The target was a lipid/polyisoprenoid-binding YceI-like domain-containing protein from Acidobacteriota: MNLAGTWNLEVATPFGKHPATLVFEGTGDALNGHITSRLGDAQLGDLSVSDDGFNASVSLDFQGKPYDAAIAGRVDDDQIDGTIKVKHPIAPTIKYTGTRASQ

The starting binder was a 92-residue minibinder: GELLSPEEIVEEAYRKEKEVVKATGDPDRGAKAFAKRIGYVIIMGPMPEEIKRLAKKRLSKEKYRKLYDELKAKGDPNYAEFLKFLKELAEN

A model of the two together, with the target as the first chain:
């Protein structure tokens, strides 16, 4: 399974579907990730890679307040699907899907 | 990408309420699911006043009060924003 590169995501939020870009750069222990969107940019923390996907943390900023979230994904070739879970007691699990972008 | 209007956001929360009622047989659990989804949208998103107005029409003030009382009794400070939402709808 190869995470590196750019992934074009569609994030299914309670407000509707929104595009985002997930980028993984580097190799091995230096692999890092970040997300960009109309709502802003965020770096992934605590990135853990498994046989078929990843788990990480991210800090999201809504209306000037930071919210921690867990992001997870499963990769199958050029397809990705996963979840974002804001660490808030009433937050729903947010689903996303995506495809690897061409370079 | 699809963007939801305030009306569609509230209708989707209502669909989730019906799913919970069907799965559990419990209208109070359904109402809680509706309120949680709307509360999240209001806390995290834009246009909270229009969504609040529509949400007031879907559950009675008494339902919002009941949920408020139930959650306040738990004493979990992580619910503070949601409790503020519930209290506002219960009182207005």
């Amino acid at each position: 399974m190869n995470l590196a590169g750019t992934w074009n995501l569609e994030v299914a939020t309670p407000f509707g579907k929104h595009p985002a870009t997930l980028v993984f750069e580097g190799t091995g222990d230096a692999l890092n990730g970040h997300i960009t969107s109309r709502l802003g940019d965020a770096q992934l923390g605590d990135l853990s890679v498994s046989d078929d996907g990843f788990n990480a943390s991210v800090s999201l900023d809504f209306q000037g307040k930071p919210y921690d979230a867990a992001i997870a994904g499963r990769v199958d070739d050029d397809q990705i699907d996963g979840t974002i879970k804001v660490k808030h007691p009433i937050a729903p699990t947010i689903k996303y899907t995506g495809t690897r972008a061409s370079q | 990408g699809e963007l939801l209007s305030p009306e569609e956001i509230v209708e989707e929360a209502y669909r989730k309420e019906k799913e919970v009622v069907k799965a559990t047989g419990d209208p109070d659990r359904g109402a809680k699911a509706f309120a949680k989804r709307i509360g999240y949208v209001i806390i995290m998103g834009p246009m909270p006043e229009e969504i609040k107005r529509l949400a007031k029409k879907r559950l009675s003030k008494e339902k919002y009060r009941k949920l408020y009382d139930e959650l306040k009794a738990k004493g979990d400070p992580n619910y503070a924003e949601f409790l503020k939402f519930l209290k506002e709808l219960a009182e207005n």

The site was built largely from target loops. One stretch presented P14, F15 and G16, another F62, Q63, K65 and Y67, and a third ran from H88 through P89, I90 and A91 to P92. The binder laid its second helix across them, with Y40 against the target's P14 and I90 to P92, and M44 among F15, F62 and Y67. Its N-terminal loop made backbone hydrogen bonds with the target's F15 and K17, while its N78, Y79 and F82 covered P89 and I90.

All structures and shifts in binding described here are computational predictions, not experimental observations.

The first design combined I43K and N78D, and predicted affinity stayed about level. On the binder's second helix, I43 had only grazed the target's I90, whereas the longer lysine rested against H88. Binder loop residue 78 touched the target's P89 as either asparagine or aspartate, and its neighbour Y79 gained a hydrogen bond to the P89 backbone. These new contacts brought no clear net benefit, so the starting binder remained the current lead.

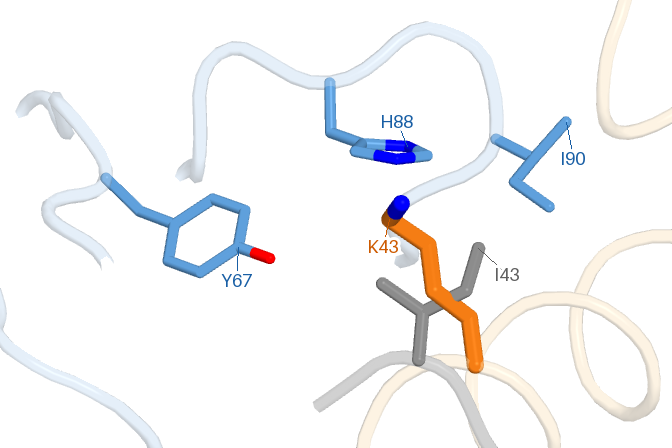
I43K beside the target's Y67, H88 and I90, with the old side chain in gray, the new one in orange and target residues in blue. Each close-up shows one of several predicted models, with close polar atoms joined by dashes; some don't hold up in repeat predictions, and the text doesn't count them.

With R37E, the modelled interaction got weaker. The binder's R37, on the second helix, had leaned against the target's P14, and the glutamate version could not be placed on the target with confidence. The change both shortened the side chain and reversed its charge, and either might have been responsible.

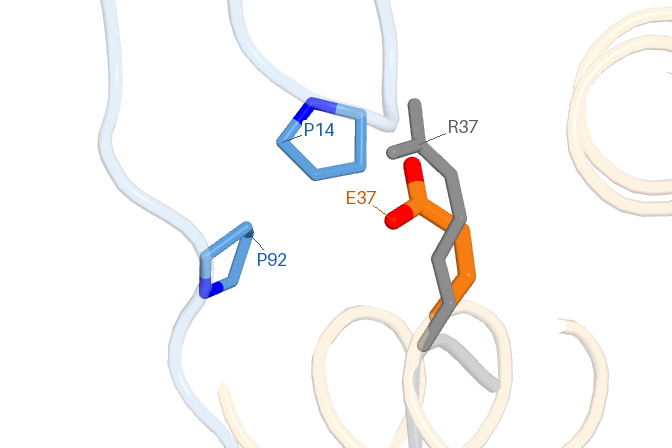
R37E shown with the target's P14 and P92.

A design carrying L4Y and G39Y underperformed in silico. In the binder's N-terminal loop, L4 had packed against the target's F15 and G16 and shared a backbone hydrogen bond with F15, while G39 on the second helix lay at the fringe of I90. No reliable bound structure emerged. Large rings may have crowded these positions, but the effects of the two tyrosines could not be separated.

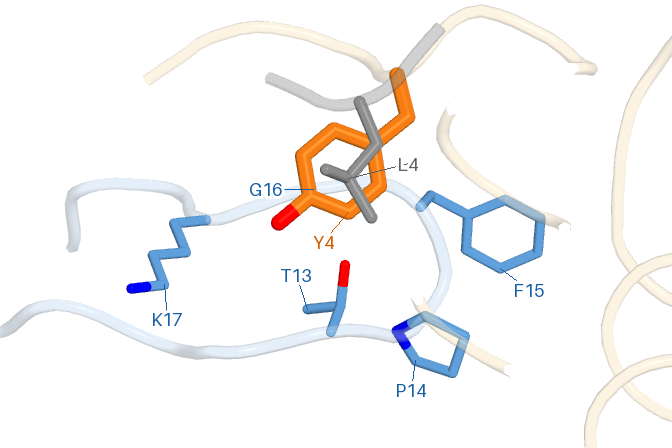
L4Y alongside the target stretch from T13 to K17.

Predicted affinity fell sharply with M44Y. The binder's methionine had reached from the second helix into the aromatic cluster formed by the target's F15, F62 and Y67. With tyrosine there, the binding arrangement became uncertain. A plausible reading was that a flexible chain could fit between those rings where a rigid ring with a polar tip could not.

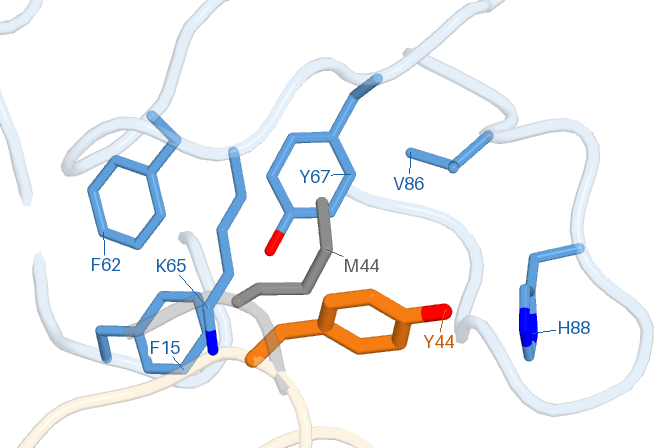
M44Y among target residues including F15, F62 and Y67.

M44L, at the same position, was expected to reduce affinity. Leucine still met the target's F62 and Y67 but no longer reached F15. It is hydrophobic like methionine, yet shorter and branched, so the two substitutions together suggested that this spot called for reach and flexibility as well as a nonpolar surface.

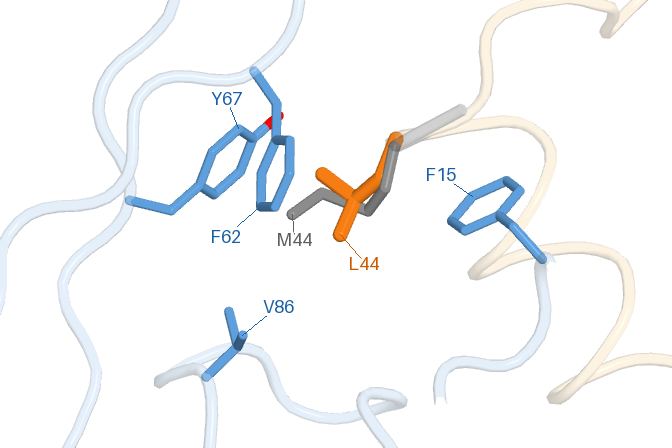
M44L with the target's F15, F62, Y67 and V86.

Pairing K36E with E81H weakened the modelled interaction. Binder residue 36, on the second helix, lay against the target's I90 both before and after. On the fifth helix, E81 had been just within reach of the target's K65 and H88, and histidine made no consistent contact. Losing an acid near K65 might have mattered, but the contacts offered no clear explanation. The starting binder was still the current lead.

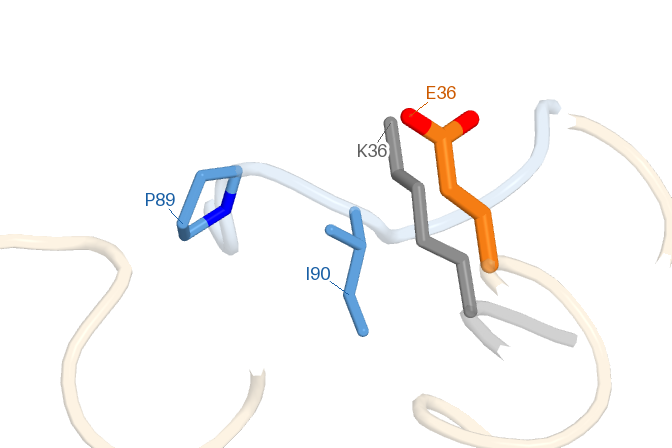
K36E next to the target's P89 and I90.

The design with Y40F and I43D outperformed the current lead in silico by a wide margin. Phenylalanine, which lacks tyrosine's hydroxyl, kept the contacts with the target's P14, I90, A91 and P92 and added H88. One helical turn along, aspartate replaced isoleucine's glancing contact with I90 with a hydrogen bond to H88. The binder's E2 lost its backbone hydrogen bond to the target's K17.

Both new side chains thus engaged the same histidine, whose ring can offer a packing surface and a hydrogen-bond donor at once. That may have explained the gain, although neither change could be credited alone. Both were carried forward in the new lead.

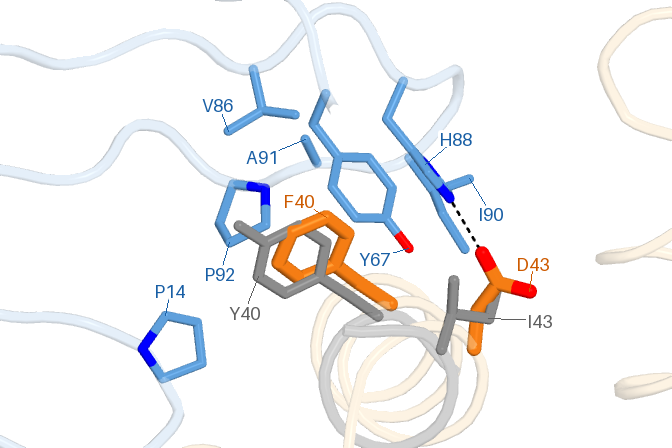
Y40F and I43D with target residues including P14, H88, I90, A91 and P92.

Adding P46I made predicted affinity rise steeply. In the binder loop just after the second helix, proline had packed only against the target's F15, whereas isoleucine spanned F15 and F62. The surroundings shifted too. The binder's L3 and I9 picked up packing with F15, a contact I9 had also made in the starting design, while F40 let go of P14 and V41 of F15.

A branched hydrocarbon probably covered the two target rings better than proline's compact ring did, and a less constrained backbone may have helped. This design became the current lead, carrying Y40F, I43D and P46I.

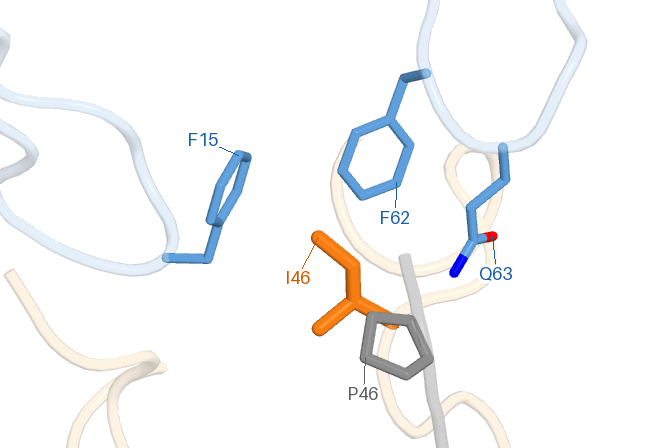
P46I near the target's F15, F62 and Q63.

D43N made the modelled interaction much weaker. Asparagine still touched the target's H88, but the hydrogen bond disappeared, as did the packing between the binder's F40 and that histidine. Since the two side chains are nearly the same size, this single change pointed to the carboxylate, a better hydrogen-bond acceptor than an amide. Neither isoleucine nor lysine had formed that bond either.

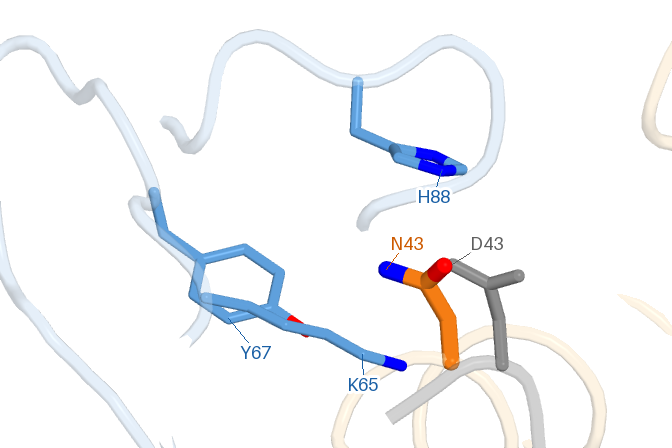
D43N with the target's K65, Y67 and H88.

F40A was expected to reduce affinity greatly. In the current lead, the binder's ring sat against the target's H88, I90, A91 and P92. Trimming it to a methyl group left no dependable model of the complex, presumably because most of the surface that met this loop was gone.

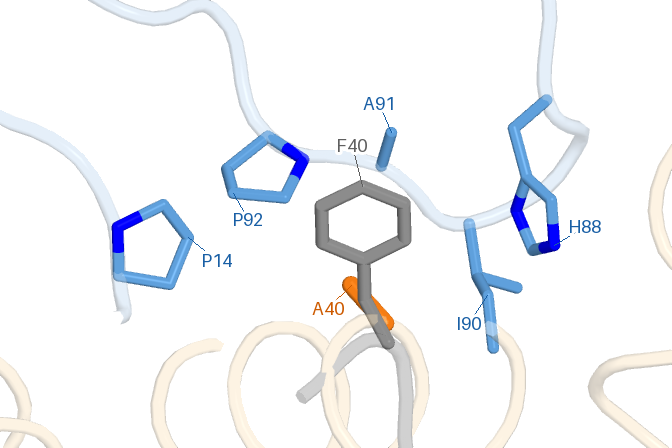
F40A beside the target's P14, H88, I90, A91 and P92.

The Y79I design underperformed badly in silico. From its binder loop, tyrosine had covered the target's P89 and I90, but isoleucine found no lasting contact, and the adjacent N78 also came away from P89. The binder's F40 gained a contact with the target's V86, which did not make up the difference. Aromatic faces often pack well against proline, and a shorter, branched side chain seemed a poor substitute.

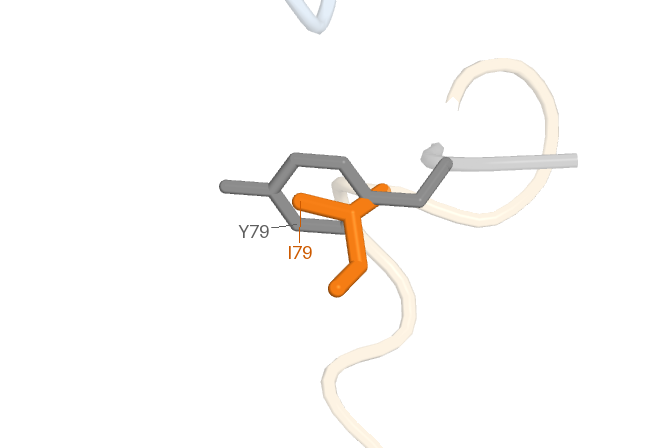
Y79I, with the old binder laid onto the new pose and no target residue near enough to be drawn.

When I9H and F82I were made together, predicted affinity fell a long way. I9, on the binder's first helix, had touched the target's F15, and F82, on the fifth, had touched I90. The new design had no trustworthy bound position. One change put a polar ring into a hydrophobic contact and the other removed an aromatic ring, so either could have done the damage.

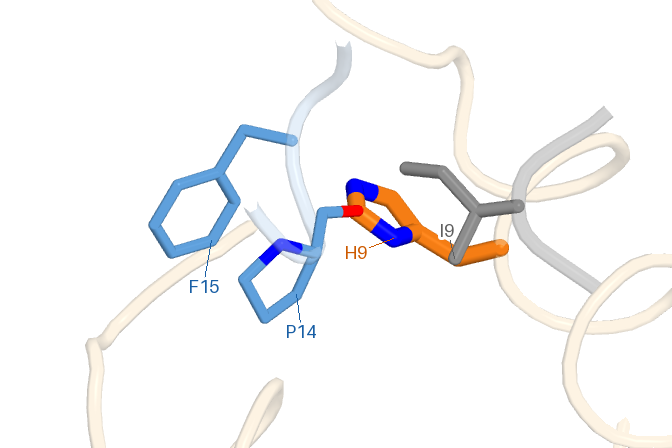
I9H near the target's P14 and F15.

Combining F40Y with N78A gave a far weaker modelled interaction. The restored tyrosine kept phenylalanine's partners and added the target's P14, while the binder's V41 lost its own contact with P14. Alanine at binder position 78 still touched the target's P89. These modest shifts did not account for so large a drop. The hydroxyl may have been awkward to bury, but the loss of asparagine could also have been the cause.

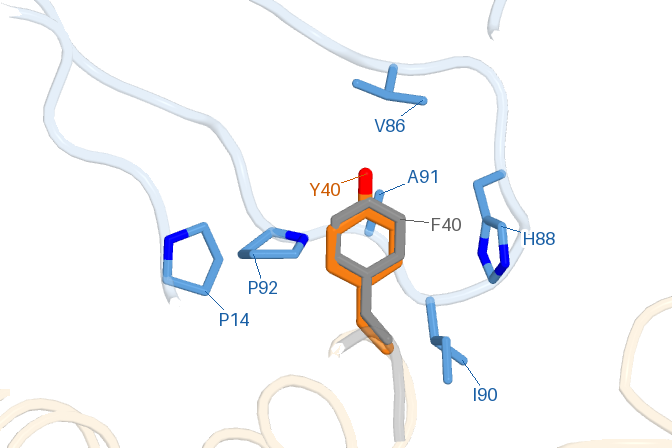
F40Y with target residues including P14, V86, H88 and I90.

E2D with G45S was expected to reduce affinity substantially. The binder's E2 had skimmed the target from F15 to H18, and aspartate was similarly loose near F15, H18 and R38. Just past the second helix, serine traded glycine's faint contact with the target's Q63 for a hydrogen bond to K65. Elsewhere in the binder, I9 lost F15, V41 moved from P14 to F15, and F40 regained P14. Glycine allows backbone shapes that serine disfavors, which might have outweighed the new bond, though G45S was not tested alone.

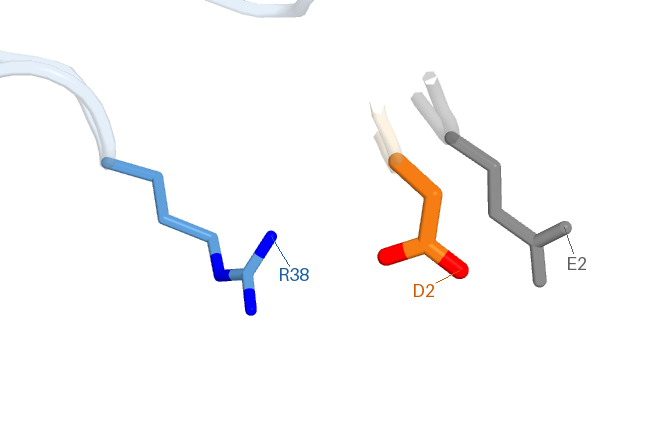
E2D shown with the target's R38.

Predicted affinity dropped heavily for R37M together with F40L. Both positions lay on the binder's second helix, where R37 had met the target's P14 and F40 the loop from H88 to P92. The resulting complex was too uncertain to read contacts from. Leucine may have lacked the broad face needed against that loop, but removing the arginine clouded the comparison.

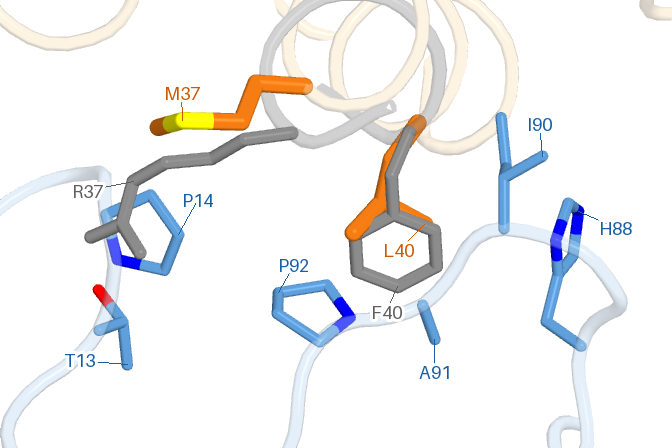
F40L and R37M with target residues including T13, P14, H88 and I90.

A design with G1I and I46K strongly underperformed the current lead in silico. At the binder's N terminus, isoleucine settled against the target's H18 and P19, where glycine had made only passing contact. Lysine at 46, however, gave up the target's F15 and F62 and merely brushed Q63. The binder's L3 and I9 also lost F15, while V41 switched from P14 to F15 and F40 picked up P14. Placing a charge at the aromatic patch looked the likelier cause, although the pairing left that unproven.

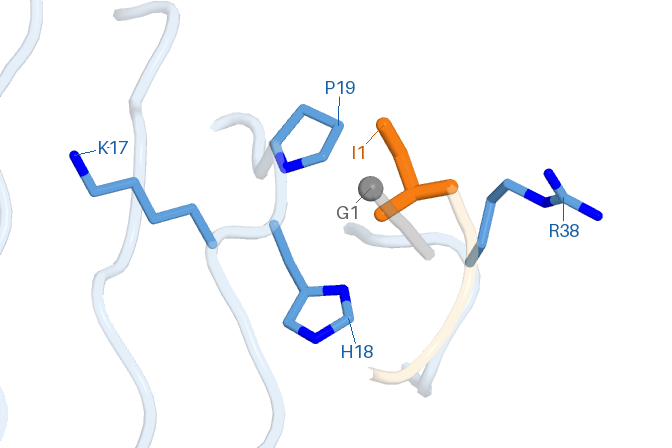
G1I alongside the target's K17, H18, P19 and R38.

With F40I alone, the modelled interaction became much weaker. Where phenylalanine had nestled against the target's H88, I90, A91 and P92, isoleucine yielded no convincing bound arrangement. Alongside the alanine and leucine designs, this suggested that hydrophobicity was not enough at binder position 40, and that the size and flatness of a ring mattered.

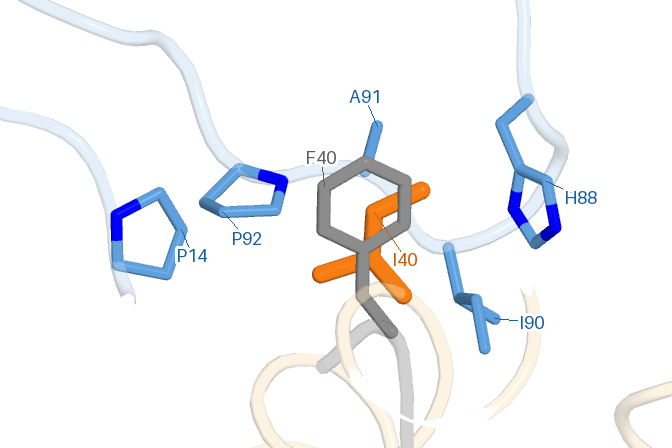
F40I with the target's P14, H88, I90, A91 and P92.

L3V plus Y79F brought a large fall in predicted affinity. The binder's L3 had packed against the target's F15, while the shorter valine scarcely reached F15 and H18. Phenylalanine at 79 preserved the contacts with the target's P89 and I90. Thinner coverage of F15 was the visible loss, but a role for the missing tyrosine hydroxyl could not be excluded.

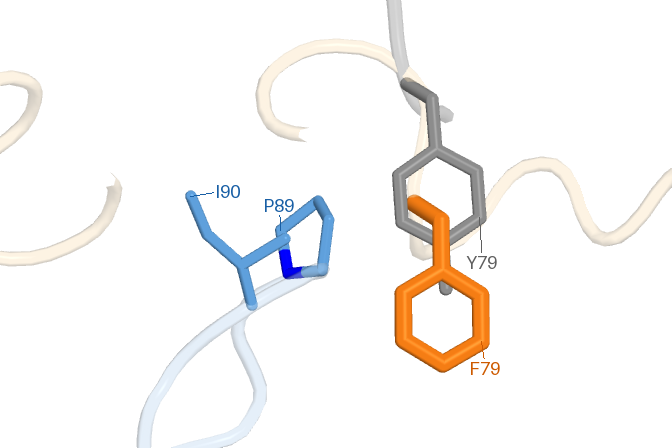
Y79F beside the target's P89 and I90.

K36W and V41A, both on the binder's second helix, were together expected to reduce affinity severely. K36 had rested on the target's I90 and V41 on P14, and the altered binder could not be positioned reliably. A bulky tryptophan might have crowded the first contact, or alanine might have left a gap at the second.

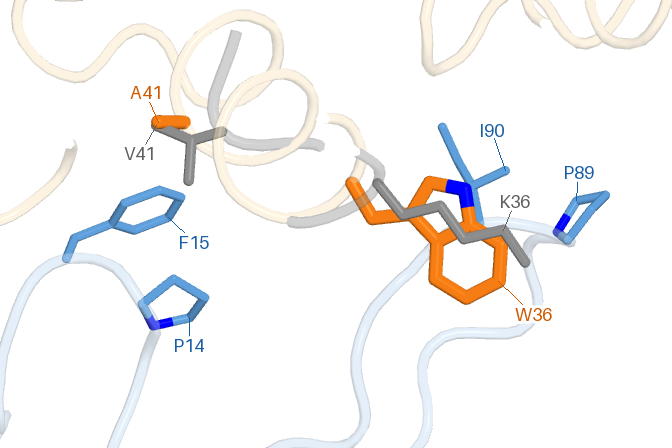
K36W and V41A with the target's P14, F15, P89 and I90.

The best design overall carried Y40F, I43D and P46I. Its interface was predicted with confidence, and it far outperformed the starting binder in silico.

Its sequence was: GELLSPEEIVEEAYRKEKEVVKATGDPDRGAKAFAKRIGFVIDMGIMPEEIKRLAKKRLSKEKYRKLYDELKAKGDPNYAEFLKFLKELAEN

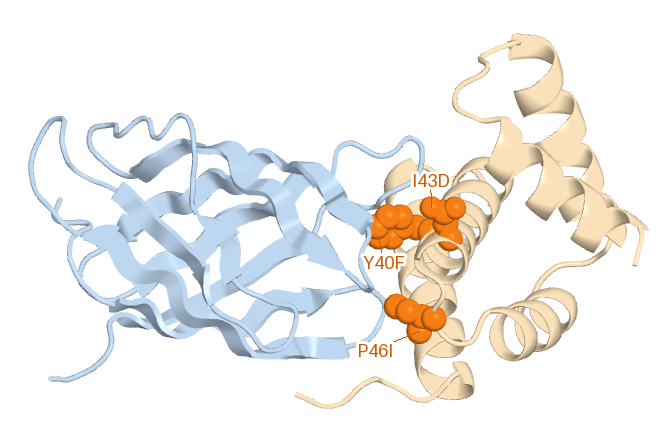
The whole final complex, with the target in pale blue, the binder in pale orange and the side chains that differ from the start as orange spheres.

Against this target, the predictions favored a binder that covered two largely hydrophobic patches and made a specific polar contact. At the target loop from H88 to P92, they favored an aromatic ring at binder position 40, phenylalanine in the best design, with aspartate at 43 to hydrogen-bond to H88. The binder's Y79 covered P89 and I90, supported by K36, N78 and F82.

At the target's F15, F62 and Y67, they favored a long, flexible methionine at binder position 44 and a hydrophobic isoleucine at 46. The binder's L3, L4 and I9 surrounded F15, with L4 adding a backbone hydrogen bond, while R37 and V41 rested on the neighbouring P14.

The clearest things to avoid, judging by the predictions for single changes, were small or branched aliphatic side chains at 40, isoleucine at 79, an amide in place of the acid at 43, leucine or tyrosine at 44, and glutamate at 37. Paired changes also cast doubt on a charge at 46 and on disturbing the nonpolar side chains around F15. Extra contacts at the rim of the site did not rescue designs that gave up packing at its core.